The target is a putative nucleic-acid-binding protein implicated in transcription termination, from Thermodesulfobacteriota.

Target sequence: MGKGKHVPIRTCIFCGRKMAKYELLRLVLDDEKRPIWDRKKCLPGRGAYVCPRDECLRKLETQKGRRRLAKAFRGRLARENPELFKVLIEAAGGQDKYDQNQDL

Starting minibinder: QYHFNYNLDAGPGGKEHVVLDIIYYYLEKNGLEKIKDLSKKDKKFIVKSFKKHYGEYYKEYKDAFKKYLN

Every structure here is a computed model, and every binding outcome is a prediction drawn from those models rather than a measurement.

The predicted effect of Asp9Arg, Leu20Pro and Asp21Ser on binding is detrimental. In the starting binder, loop residue Asp9 lies against the target's Arg10 and Tyr49. Helical Asp21 forms a salt bridge with that arginine and a hydrogen bond with the target's His6. The variant has no reliable placement, plausibly because it removes negative charge beside Arg10 and puts proline into a helix. The starting design stays.

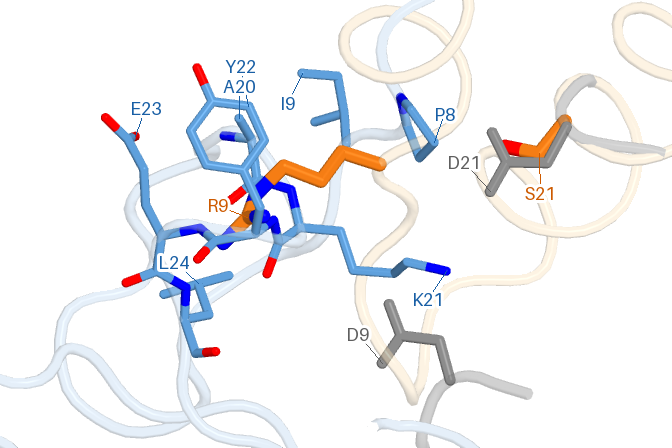
Asp21Ser and Asp9Arg on the earlier pose near the target's Pro8, Ile9 and Lys21, with old side chains gray, new ones orange and target residues blue. In every panel, a dashed line is a polar contact in that particular model; the discussion ignores those that don't recur across predictions.

Following Val18Ile, Asp21Tyr and Glu60Asp, the target is predicted to be bound worse than by the best design so far. The binder's Val18 only grazes the target's Arg10, but Glu60 pairs with the target's Arg46 and Arg74. Shortening this acid while removing the one at 21 may weaken both charged anchors, though the pose is too uncertain to tell.

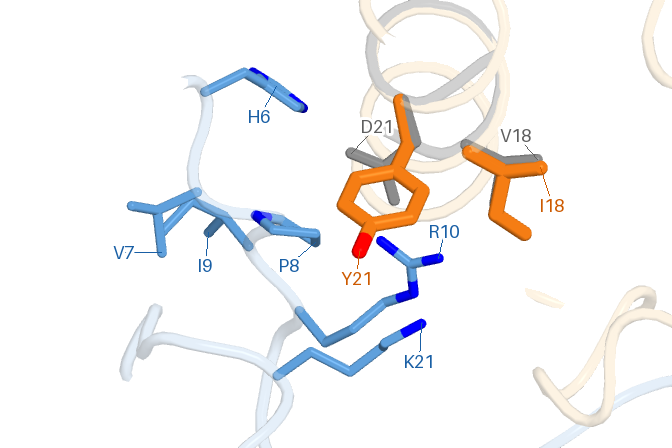
Asp21Tyr and Val18Ile on the earlier pose, near the target's His6, Pro8 and Arg10.

His17Tyr probably leaves the binder holding the target more tightly, according to the prediction. In the binder's second helix, histidine rests against the target's Ile9, whereas tyrosine reaches Lys18 too. The larger ring likely covers more of the nonpolar surface of these strand residues. Tyr17 is carried forward.

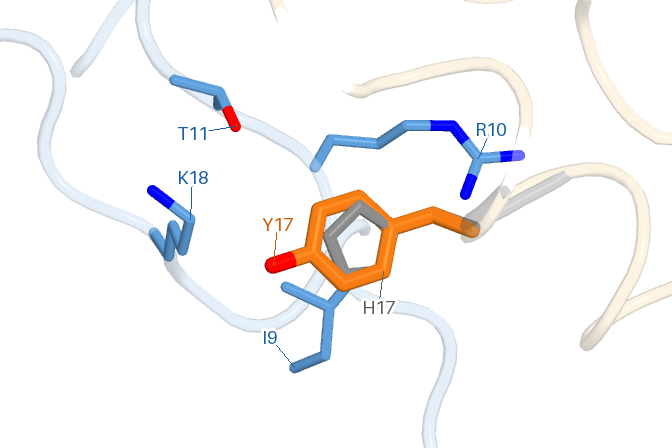
His17Tyr beside the target's Ile9 and Lys18.

Together, Leu8Gly, Val18Glu and Glu60Met make the binder a far worse partner in the prediction. The binder's Leu8 lies against the target's Gly45 and shares a backbone hydrogen bond with Gly47. Glycine may loosen this loop, and methionine cannot reproduce the salt bridges of Glu60. No dependable pose emerges to separate these possibilities.

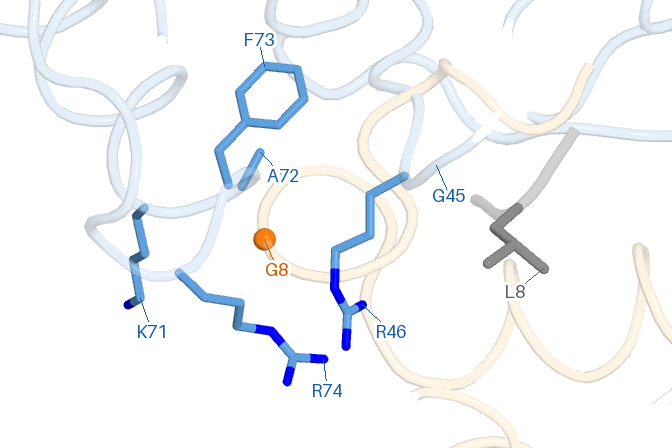
Leu8Gly on the earlier pose, near the target's Gly45, Arg46 and Ala72.

With Glu28Gln and Glu33Ala installed, the binder is predicted to be far inferior. Its Glu28 has no persistent target contact, and Glu33 only brushes the target's Lys3, so contacts do not explain why the pose becomes uncertain. Losing negative charge against a basic target is one possibility.

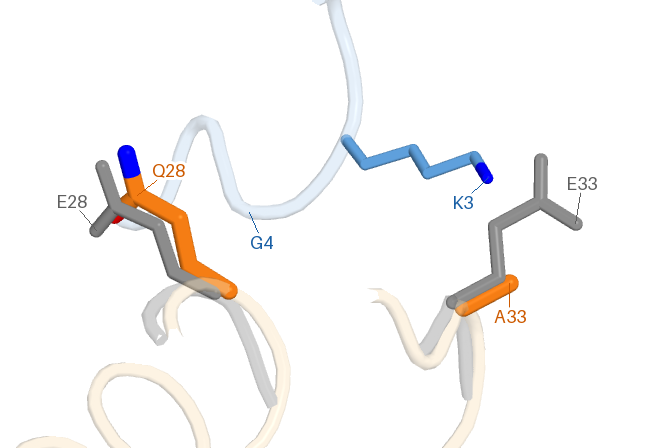
Glu28Gln and Glu33Ala on the earlier pose, with the target's Lys3 and Gly4.

The computed effect of Asp9Tyr and Pro12Leu on binding is strongly detrimental. Both lie in the binder's contact loop, where Pro12 skims the target's Thr11. A bulky ring at 9 and the loss of proline's rigidity could distort the loop, and the model no longer places the binder with any certainty.

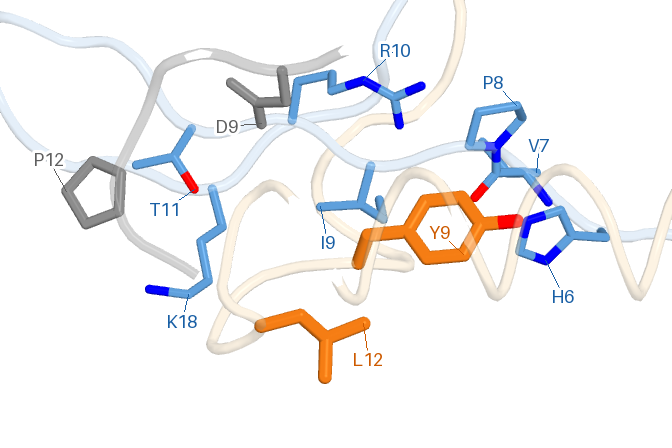
Asp9Tyr and Pro12Leu on the earlier pose, near the target's Arg10 and Thr11.

Following Gln1Tyr, the target is expected to be bound about as well as by the best design so far. Neither side chain at the binder's N-terminus holds a contact with the target. The binder's Pro12 settles against the target's Thr11 without evident benefit, and the change is not kept.

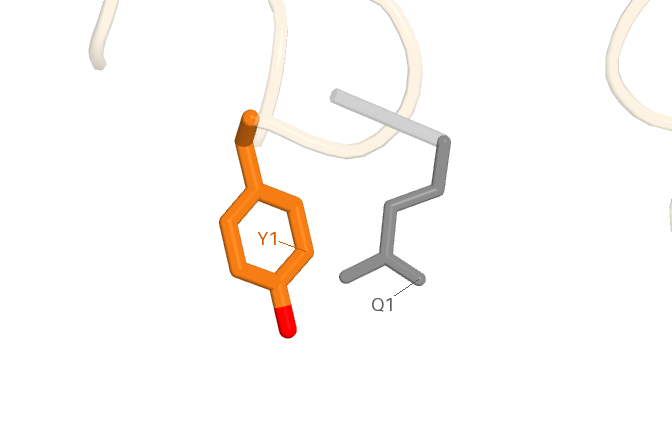
Gln1Tyr with the old binder laid onto the new pose and no target residue close enough to draw.

Gly14Asp and Tyr24His probably tighten binding, the model predicts. In the binder's second helix, Gly14 has no lasting contact. Aspartate lies against the target's Arg10 and Thr11 and hydrogen-bonds to both the backbone and side chain of Thr11. His24 rests on the target's His6, as tyrosine does. The binder's Asn7 also trades contacts with the target's Lys21 and Lys41 for a hydrogen bond to Arg26. Asp14 is the likelier contributor, though it is not tested alone. Both changes are carried forward.

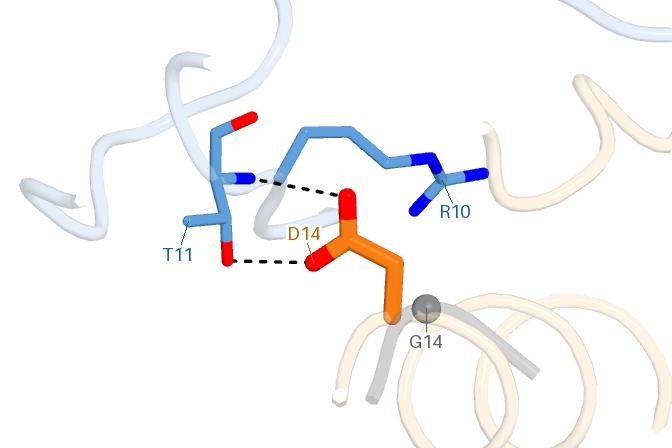
Gly14Asp beside the target's Arg10 and Thr11.

Asn5Gln, Asp9Asn, Ala10Pro and Tyr57Phe make the binder bind far worse in the prediction. Its Asn5 is peripheral, but the backbones of Asp9 and Ala10 bond to the target's Arg46 and Gly47 respectively, and Tyr57 hydrogen-bonds to the target's Arg76. Proline lacks a backbone NH and phenylalanine lacks a hydroxyl, so either could cost a bond. The pose is unresolved, and no single change can be blamed.

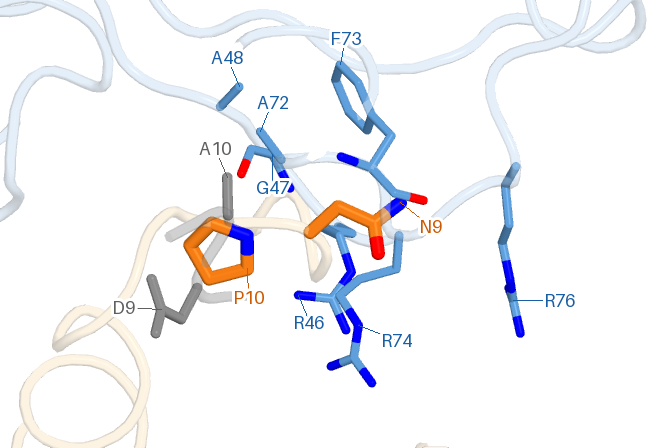
Asp9Asn and Ala10Pro on the earlier pose, near the target's Arg46, Gly47 and Ala72.

With Leu8Pro, Glu33Lys and Ser49Thr installed, the binder is expected to prove far inferior, and it has no trustworthy pose. Of the replaced residues, only Leu8 engages the target, lying on Arg46 and bonding to the backbone of Gly47. That makes the loop change the natural suspect, although the charge reversal at 33 may also matter.

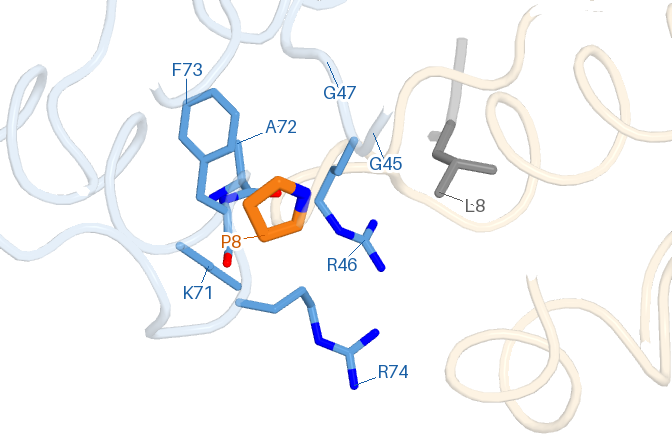
Leu8Pro on the earlier pose, near the target's Gly45, Arg46 and Gly47.

The predicted effect of Leu8Pro alone is strongly detrimental. The binder again lacks a settled pose, so this change is sufficient for the loss in the present sequence. Proline restricts backbone geometry, and the loop, with its current neighbors, may struggle to align with the target's Arg46 and Gly47.

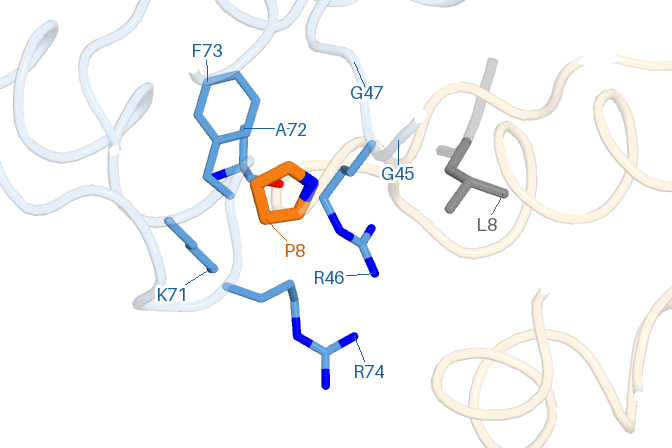
Leu8Pro on the earlier pose, facing the target's Arg46, Gly47 and Ala72.

Following Asn7Ile and Tyr17Gln, the target is predicted to be bound worse than by the best design so far. Isoleucine gives up the hydrogen bond from the binder's Asn7 to the target's Arg26 and makes only glancing contacts. Gln17 keeps the target's Ile9 but loses Lys18, consistent with the earlier benefit of tyrosine. A new contact between the binder's Tyr6 and the target's Pro44 evidently does not compensate.

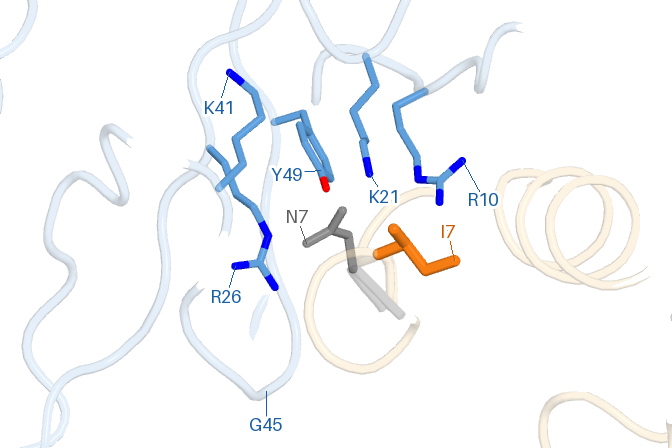
Asn7Ile near the target's Arg10, Lys21 and Arg26.

Leu8Glu and Glu33Ser probably leave the binder holding on far less tightly, by the model's estimate. The binder's Glu33 has no regular partner, while Leu8 lies on the target's Arg46. An acid might seem suited to that neighbor, yet no convincing pose forms. Charge matching alone is apparently not enough in this variant.

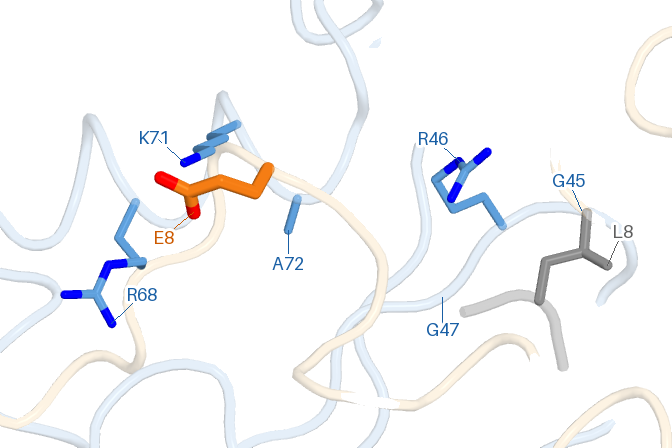
Leu8Glu on the earlier pose, near the target's Arg46, Gly47 and Arg68.

Asn5Asp, Asp14Val, Leu20Glu and His24Phe make predicted binding far worse and leave the pose undefined. The binder's Asn5 and Leu20 have only marginal contacts, and phenylalanine keeps a ring at 24, the position that meets the target's His6. The clearest chemical loss is at 14, where valine's side chain cannot hydrogen-bond to the target's Thr11, though its share is not isolated.

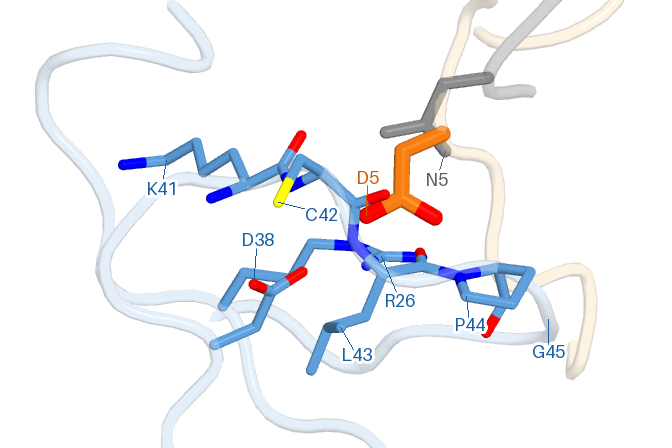
Asn5Asp on the earlier pose, near the target's Lys41 and Cys42.

With Asn7Ile, Leu8Pro and Lys15Glu installed, the binder is predicted to be superior. Its Ile7 leaves the target's Arg26 for nonpolar contact with Pro44, while the binder's Pro8 only lightly touches Gly45 and Arg46. Lys15 has no steady partner, and in the starting design sits near the like charge of the target's Arg74. Glu15 forms a salt bridge with that arginine. Since Leu8Pro is harmful alone, its effect evidently depends on context, and the new charge pair or a repositioned loop may accommodate it. All three changes are carried forward.

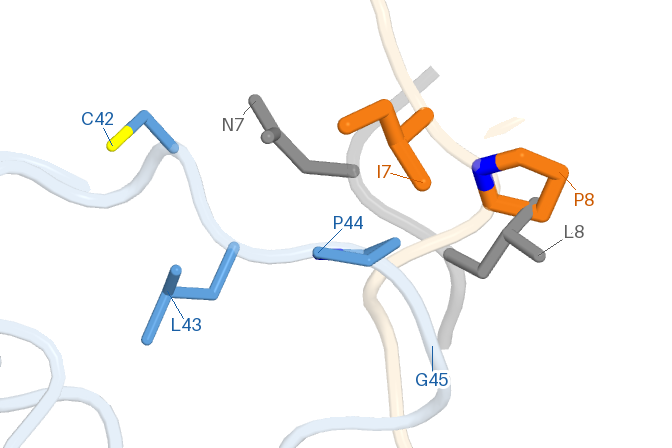
Asn7Ile and Leu8Pro near the target's Pro44 and Gly45, with the old binder laid onto the new pose.

The computed effect of Ile7Asn, Asp9Ala, Lys34Glu and Ser49Thr on binding is favorable. The binder's restored Asn7 lies against the target's Arg26 and hydrogen-bonds to the backbone of Leu43. Ala9 makes only faint contacts, surrendering aspartate's salt bridges to the target's Arg10 and Lys21 and its hydrogen bonds to Gly47 and Tyr49. Binder positions 34 and 49 stay out of the interface.

Elsewhere, the binder's Pro8 settles onto the target's Arg46, its Tyr54 bonds to the backbone of Gly45, and its Glu56 pairs with Arg76. A small residue at 9 may let the loop seat better, but the four changes share the credit and all are kept.

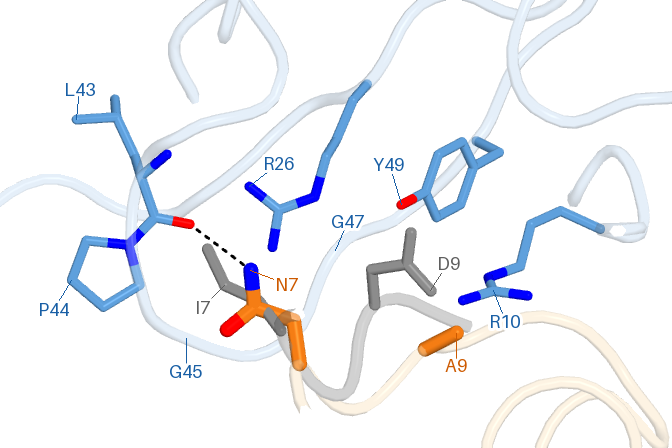
Asp9Ala and Ile7Asn near the target's Arg10, Arg26, Leu43 and Tyr49, with the old binder laid onto the new pose.

This variant is the best overall, with a confidently modeled interface and far better predicted binding than the starting design.

Final sequence: QYHFNYNPAAGPGDEEYVVLDIIHYYLEKNGLEEIKDLSKKDKKFIVKTFKKHYGEYYKEYKDAFKKYLN

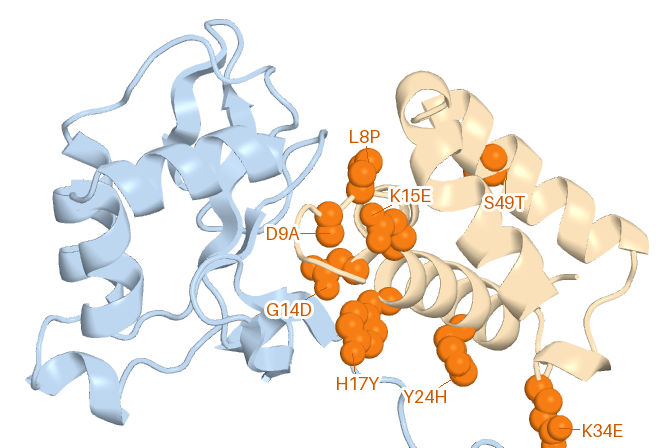
The final complex, with the target pale blue, the binder pale orange and side chains that differ from the start as orange spheres.

The predictions favor a binder whose loop follows the target's backbone from Leu43 to Gly47. Binder position 7 suits asparagine, and small Ala10 fits against the target's Arg46, Ala48 and Ala72. Pro8 and Ala10 both make backbone bonds to the target's Gly47, but proline at 8 is favored only alongside other changes. Position 9 need not be acidic, since alanine serves in the final loop.

Along the binder's second helix, the models favor Asp14 for the target's Thr11, a large aromatic ring at 17 for Ile9 and Lys18, Asp21 for His6 and Arg10, and a ring at 24 for His6. Farther along the binder, Tyr54 and Tyr57 cover the target's Gly45 and Arg46, while Glu56 and Glu60 meet its arginines at 46, 74 and 76. Glu15 is retained, although its salt bridge is not among the final contacts.

The predictions argue against removing the acids at binder positions 14, 21 and 60, placing arginine or tyrosine at 9, putting proline at 10 or 20, and stripping peripheral negative charge. These cautions come from combined changes, so each is less certain than the predicted benefit of Tyr17, which is seen on its own.